Mutating a nanobody against a Sphingorhabdus DUF11 protein

A histidine sits where a strand gives way to a loop, beside a patch of nonpolar side chains bordered by charged ones. This is the site on the target, a DUF11 domain-containing protein from Sphingorhabdus, and the binder is a 123-residue nanobody.

Target sequence: MISKIKYILASAAVFAAMTSAHAASVELNSKIFVEKTTYLPNGTKRTTLEAPKTILPGDNLVFVVNYKNIEAKAANNIIITNPLPNAVNFVETHDGTEIVSVDGGRMWGKLSSLTVRKPDGTYRPALAGDVTHLRWKLNKSIGAGAGGKLIFRGSVK

Starting nanobody: QVQLVESGGGLVQAGGSLRLSCAASGRSIRHYVVAWFRQAPGKEREFVAAVFSFGVTEYADSVKGRFTISRDNAKNTVFLQMNSLKPEDTAVYYCAATRSSSPWPSAERYDYWGQGTQVTVSS

Every structure here, and every gain, loss or tie, is computed rather than measured. Numbering runs sequentially along each chain, without an antibody scheme.

At the start, the binder's CDR2 lies against the target's strands, while its H31 and S53 hydrogen-bond to that histidine, target H94. Each variant mutates the best binder so far, called the reference, and is compared with it.

What does S102G do in CDR3, where the serine rests against target Y67?

Result: Predicted affinity is about the same, and the starting design remains the reference. The glycine only grazes target G147, G148 and K149, while binder V56 gains contact with K149. The serine side chain seems to add little in this pose.

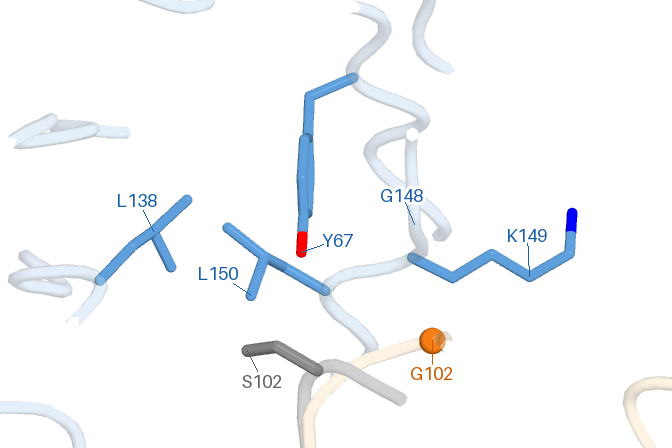
S102G near target Y67, G148 and K149, with the old side chain gray, the new one orange and target residues blue. Throughout, dashed lines are the polar contacts of just the one model drawn; the text goes by what most predictions agree on, which may be fewer bonds.

Binder F52, in CDR2, lies against target K149 and I151. How does F52L fare?

Result: Computed binding goes down, so F52 stays. Leucine keeps the contact with I151 but loses K149, suggesting that the broad ring covers the lysine's hydrocarbon stem better.

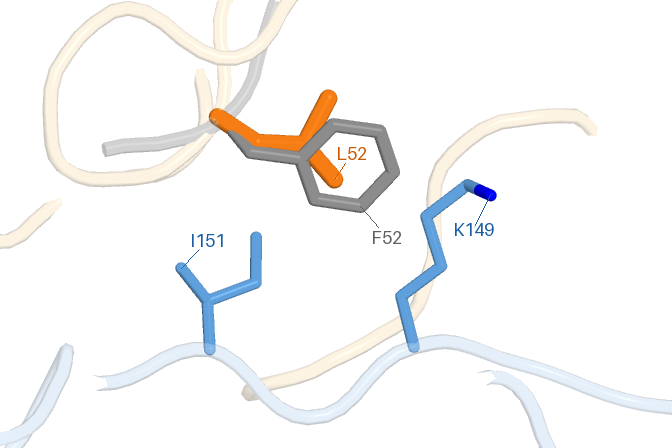
F52L beside target K149 and I151.

Binder F54 nestles among target V62, E92, T93, H94, I151, F152 and R153, and its neighbor G55 brushes target L49. What comes of F54Y/G55S?

Result: The pair scores below the reference and is dropped. Tyrosine hydrogen-bonds to target E92 but loses T93 and H94, and the serine only skims target T47 and L49. The added hydroxyl may shift the ring, though losing a flexible glycine could also matter.

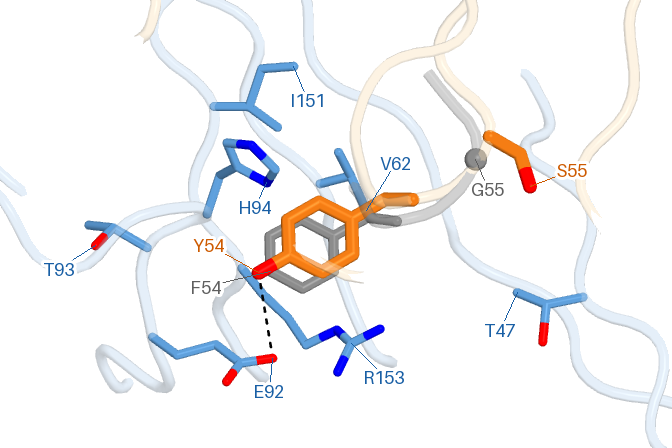
F54Y/G55S with target T47, E92, T93, H94 and their neighbors.

What about F52H/R99D, which changes the ring lying on target K149 and I151 and a CDR3 arginine at the fringe of target H94 and D95?

Result: Predicted affinity is lower, and neither mutation is kept. Histidine still meets both of the ring's partners, while the aspartate has no stable contact. A more polar ring or an acid near target D95 could be responsible.

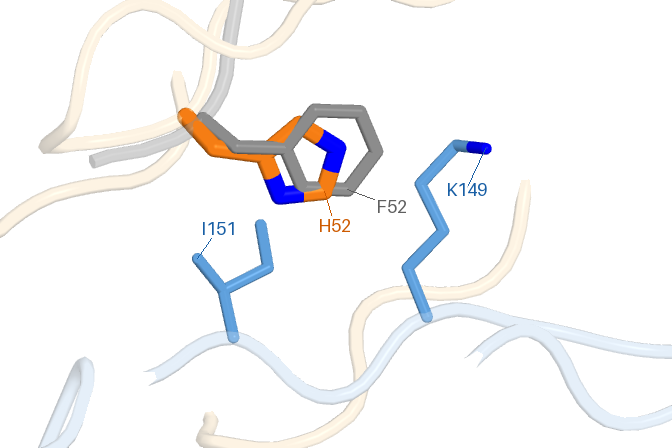
F52H against target K149 and I151.

What happens when F54T puts a small polar side chain in place of the ring between target V62, H94 and I151?

Result: Computed binding falls steeply, and the variant is discarded. It has no reliable modelled pose, so its contacts cannot be read. Threonine is probably too small to fill the space the ring occupies.

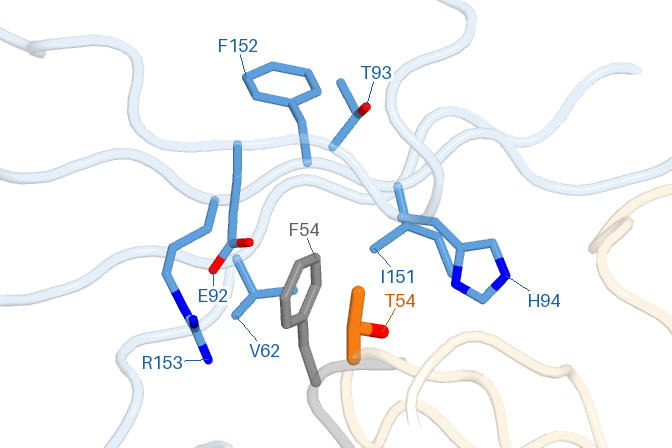
F54T laid onto the reference's pose, among target V62, H94, I151 and R153.

Binder Y32, in CDR1, lightly touches target H94, and binder F52 covers target K149 and I151. How does Y32F/F52Q compare?

Result: It scores far below the reference, which stands. The binder cannot be placed with confidence. Given the outcome of F52L, losing the ring at 52 is a plausible cause, but Y32F may contribute.

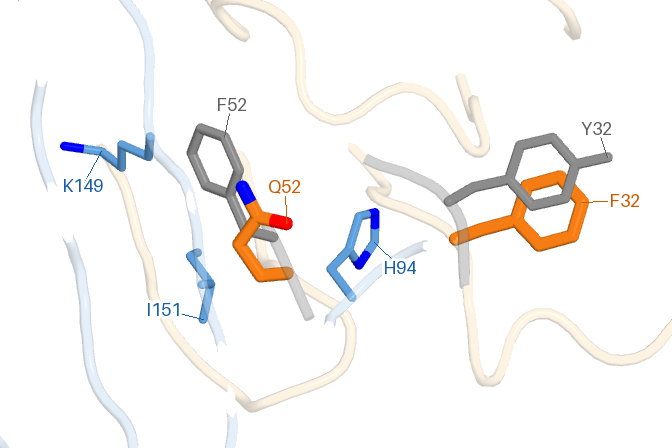
Y32F/F52Q with target H94, K149 and I151.

What follows from F54N/S100Q, replacing the ring beside target V62 and I151 and a CDR3 serine that grazes target H94?

Result: Predicted affinity is much lower, no dependable pose emerges, and the pair is set aside. This echoes F54T and fits a need for nonpolar bulk at 54, although the share of S100Q is unknown.

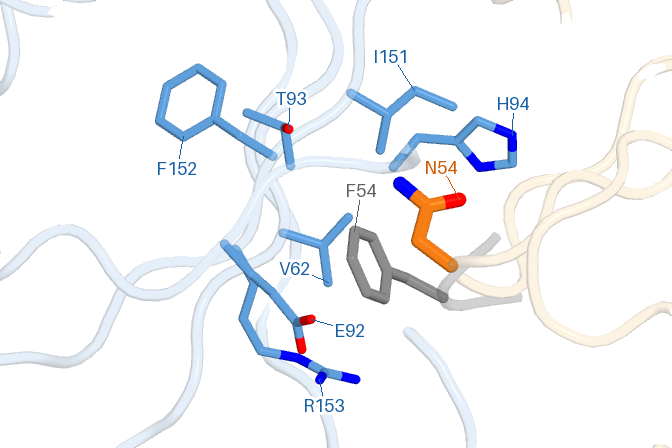
F54N laid onto the reference's pose, with target V62, H94, I151 and F152.

Binder V56 touches target V64 and I151, and binder S102 touches target Y67. What is the effect of V56I/S102A?

Result: Computed binding holds roughly level, so the reference is unchanged. Isoleucine additionally reaches target F33, L49, V62 and K149, while alanine makes only glancing contacts. Either the extra packing is worth little or the two mutations offset each other.

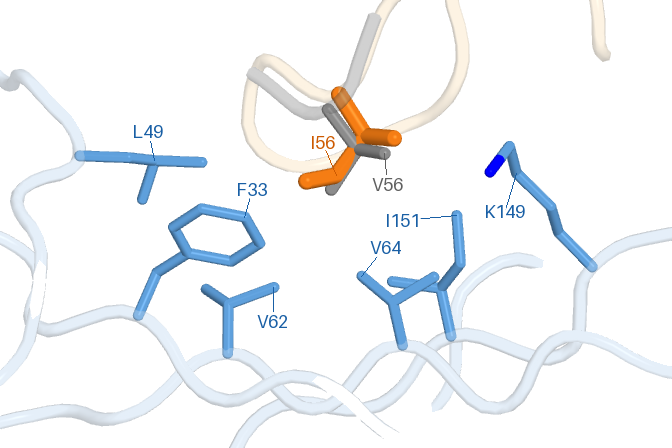
V56I among target F33, L49, V62, V64, K149 and I151.

In CDR1, binder H31 hydrogen-bonds with target H94, which binder V33 only brushes. Where does H31R/V33A land?

Result: It scores above the reference and takes its place. Arginine hydrogen-bonds to the backbone of target T93 and H94 and lies against D95, while alanine stays peripheral. Elsewhere, binder F52 and S102 gain contact with target H94, and binder S101 gains a hydrogen bond to target Y67. A long, positive side chain plausibly suits this acidic stretch, but the smaller alanine may also let the loops settle, so the credit belongs to the pair.

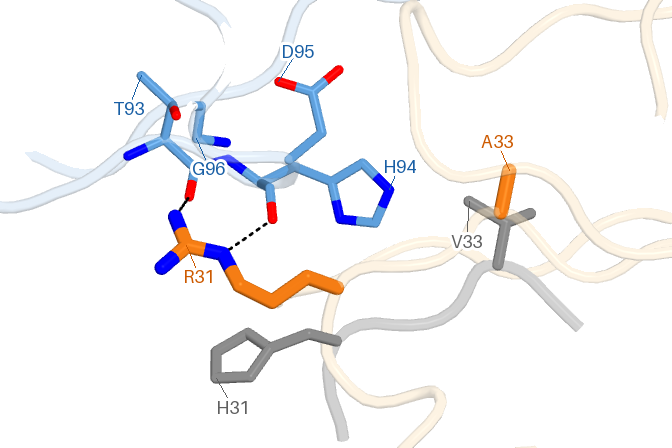
H31R/V33A beside target T93, H94, D95 and G96.

In this reference, binder R30 forms a salt bridge with target E92, and binder S102 hydrogen-bonds to target H94 and the backbone of K149. What does R30L/S102Q do?

Result: Predicted affinity is lower, and both mutations are left behind. Leucine finds no lasting partner, and glutamine moves onto target Y67 and L138 as binder S101 loses its bonds to Y67. The missing salt bridge and the rearranged CDR3 are both possible causes.

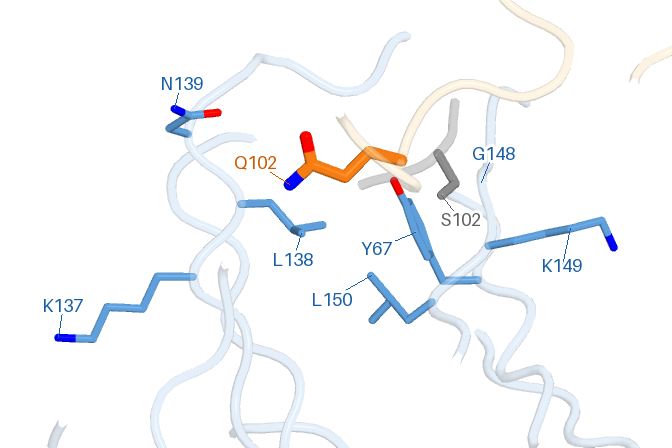
S102Q near target Y67, L138 and K149.

How does F54I fare, with a branched nonpolar side chain replacing the ring that spans target V62, E92 to H94 and I151 to R153?

Result: Computed binding drops sharply, and F54 is retained. Of those target residues, isoleucine reaches only V62 and R153. Being nonpolar is apparently not enough here, and the ring's size and flat shape seem to matter.

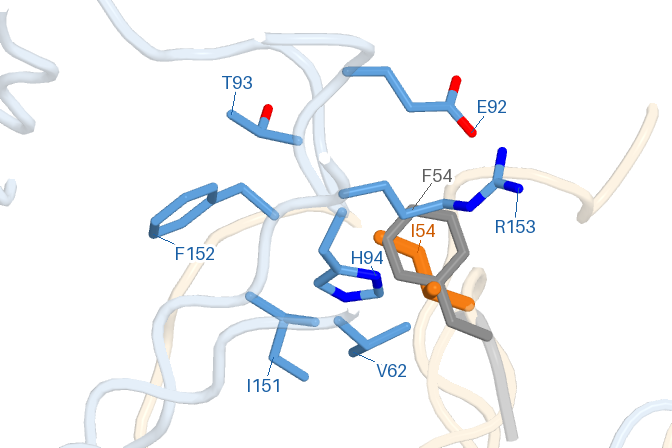
F54I among target V62, H94, I151 and R153.

Binder F52 now contacts target H94, K149 and I151, while binder S102 bonds to H94 and K149. What comes of F52M/S102I?

Result: The variant scores below the reference and is not carried forward. Methionine loses target K149, as leucine does. Isoleucine keeps the backbone pairing with K149 but lacks serine's other hydrogen bonds, so either mutation could account for the decline.

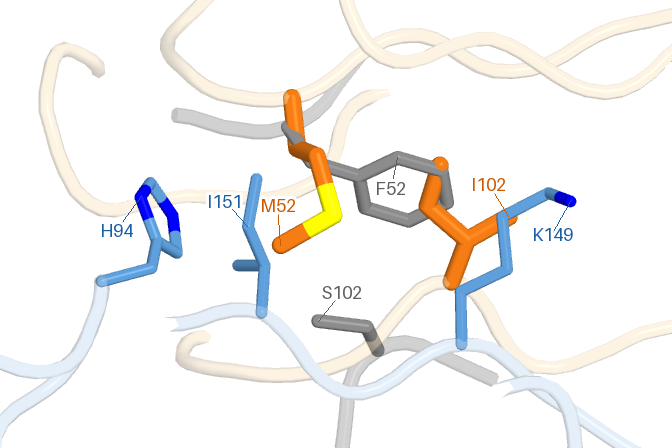
F52M/S102I with target H94, K149 and I151.

Binder R109, in CDR3, hydrogen-bonds with target Y67, K140 and G147. What happens with F54D/R109L, which also replaces the ring next to target E92 and I151?

Result: Predicted affinity is far lower, with no trustworthy pose, and the reference stays. Aspartate would put a negative charge in a largely nonpolar space beside target E92. That may be enough to explain the fall, leaving the cost of R109L uncertain.

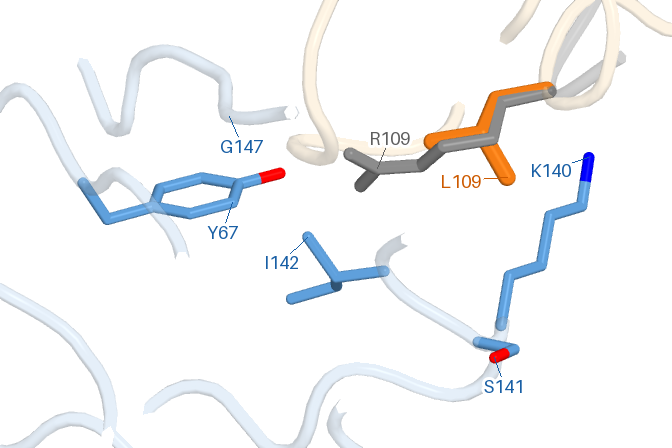
R109L laid onto the reference's pose, near target Y67, K140, I142 and G147.

Binder R99 donates a hydrogen bond to the backbone of target D95. What does R99L change?

Result: Computed binding is essentially unchanged, and the mutation is not adopted. Leucine scarcely reaches D95, so the arginine's hydrogen bond appears dispensable, perhaps because water can satisfy the same backbone group.

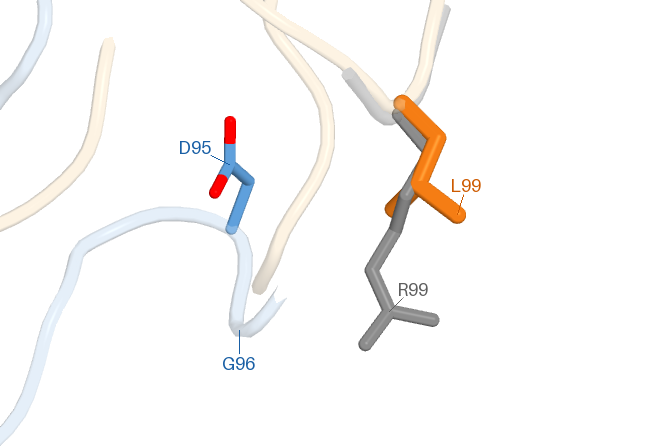
R99L beside target D95 and G96.

Binder S101 bonds through its backbone to target Y67 and D95, and through its hydroxyl to Y67. How does S101E compare?

Result: It scores below the reference and is dropped. The backbone keeps its bond to target D95 and pairs with target K149, but the bonds to Y67 disappear, as does the packing of binder R109 against Y67. A long acid may fit poorly so close to D95.

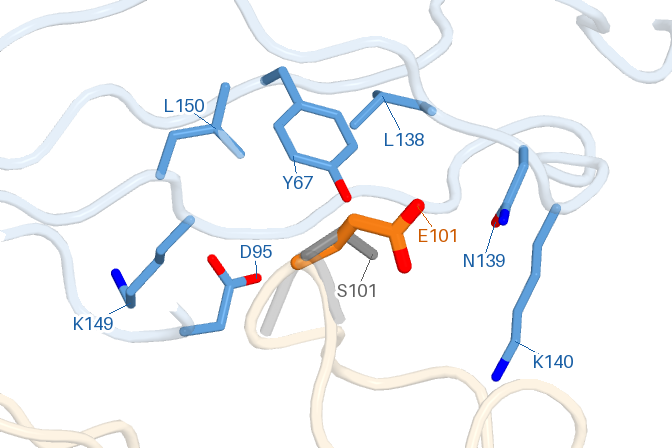
S101E with target Y67, D95, K140 and K149.

Binder R30 and E58 form salt bridges with target E92 and K149, respectively. What is the effect of R30H/E58T?

Result: Computed binding goes down a long way, so both original residues remain. Histidine makes no consistent contact, threonine hardly reaches K149, and binder R109 ends up near the like charge of target K140. Charge pairing probably matters, though the two bridges cannot be weighed separately.

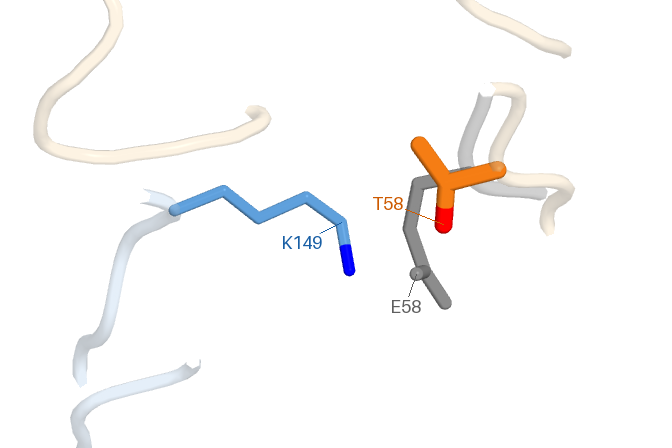
E58T beside target K149.

What about S101G, which removes the side chain that hydrogen-bonds to target Y67?

Result: Predicted affinity is higher, and this variant becomes the reference. Glycine keeps the backbone bonds to target Y67 and D95. Binder R109 gains packing against target K140 and I142, while binder S102 loses its bond to target H94. Together with S101E, this suggests that the backbone does the work at 101, and that a smaller, more flexible residue helps CDR3 settle.

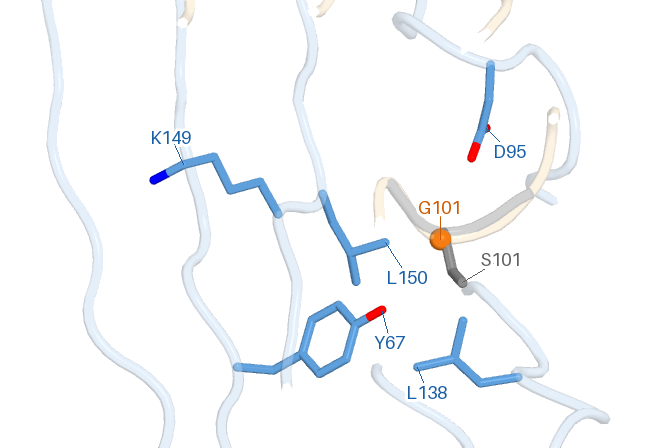
S101G near target Y67, D95, L138 and K149.

Binder D111 forms a salt bridge with target K140. What does D111E do by lengthening the acid?

Result: The variant scores about level with the reference, and D111 stays. Glutamate only brushes K140, and binder R109 loses its backbone bond to that lysine, while binder R31 gains contact with target H94. The bridge may be worth little, or the shifts may cancel.

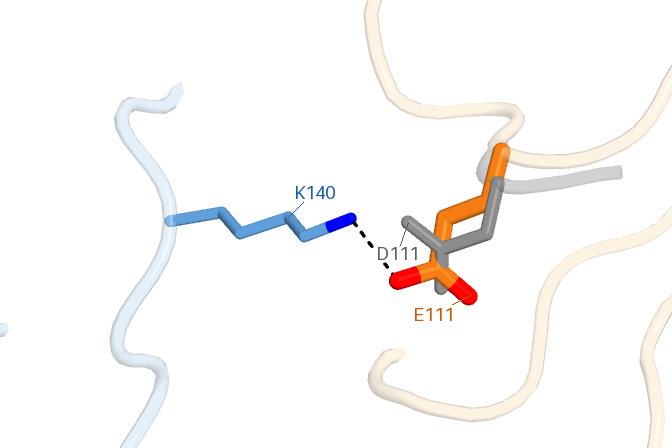
D111E beside target K140.

The best design overall is H31R/V33A/S101G. Its predicted affinity is far higher than that of the starting nanobody, and its interface is modelled with confidence.

Final nanobody: QVQLVESGGGLVQAGGSLRLSCAASGRSIRRYAVAWFRQAPGKEREFVAAVFSFGVTEYADSVKGRFTISRDNAKNTVFLQMNSLKPEDTAVYYCAATRSGSPWPSAERYDYWGQGTQVTVSS

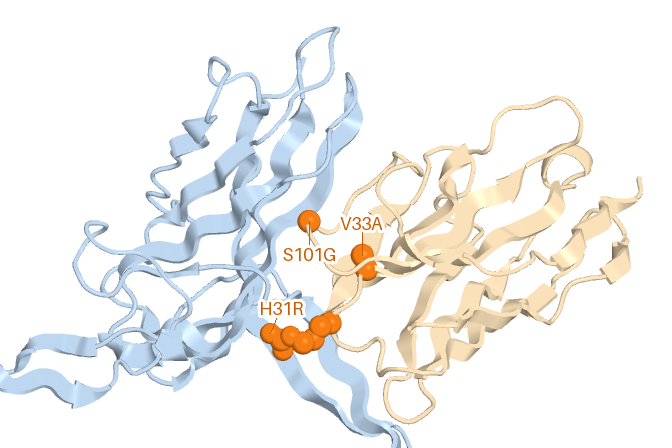
The whole final complex, with the target pale blue, the binder pale orange and side chains that differ from the start as orange spheres.

What does this target want from a binder? Above all, the predictions favor phenylalanine at binder position 54, seated among target V62, H94, I151 and their neighbors. A second phenylalanine at 52 covers target H94, K149 and I151. Valine appears sufficient at 56.

Around this core, the predictions favor complementary charges: binder R30 facing target E92 and binder E58 facing target K149, although the evidence for both comes from paired mutations. Arginine at 31, together with alanine at 33, suits the target stretch from E92 to D95. In CDR3, glycine is favored at 101, within a loop where binder S102 and W104 pair with the backbone of target K149 and G147, and binder R109 lies across target Y67, K140 and I142. Binder positions 99 and 111 tolerate leucine and glutamate, respectively.

The predictions argue against small, polar or branched replacements at 54, against giving up the phenyl ring at 52, and against glutamate at 101 or removing the charges at 30 and 58 together. Larger side chains at 102 also deserve caution, though they appear only alongside other mutations.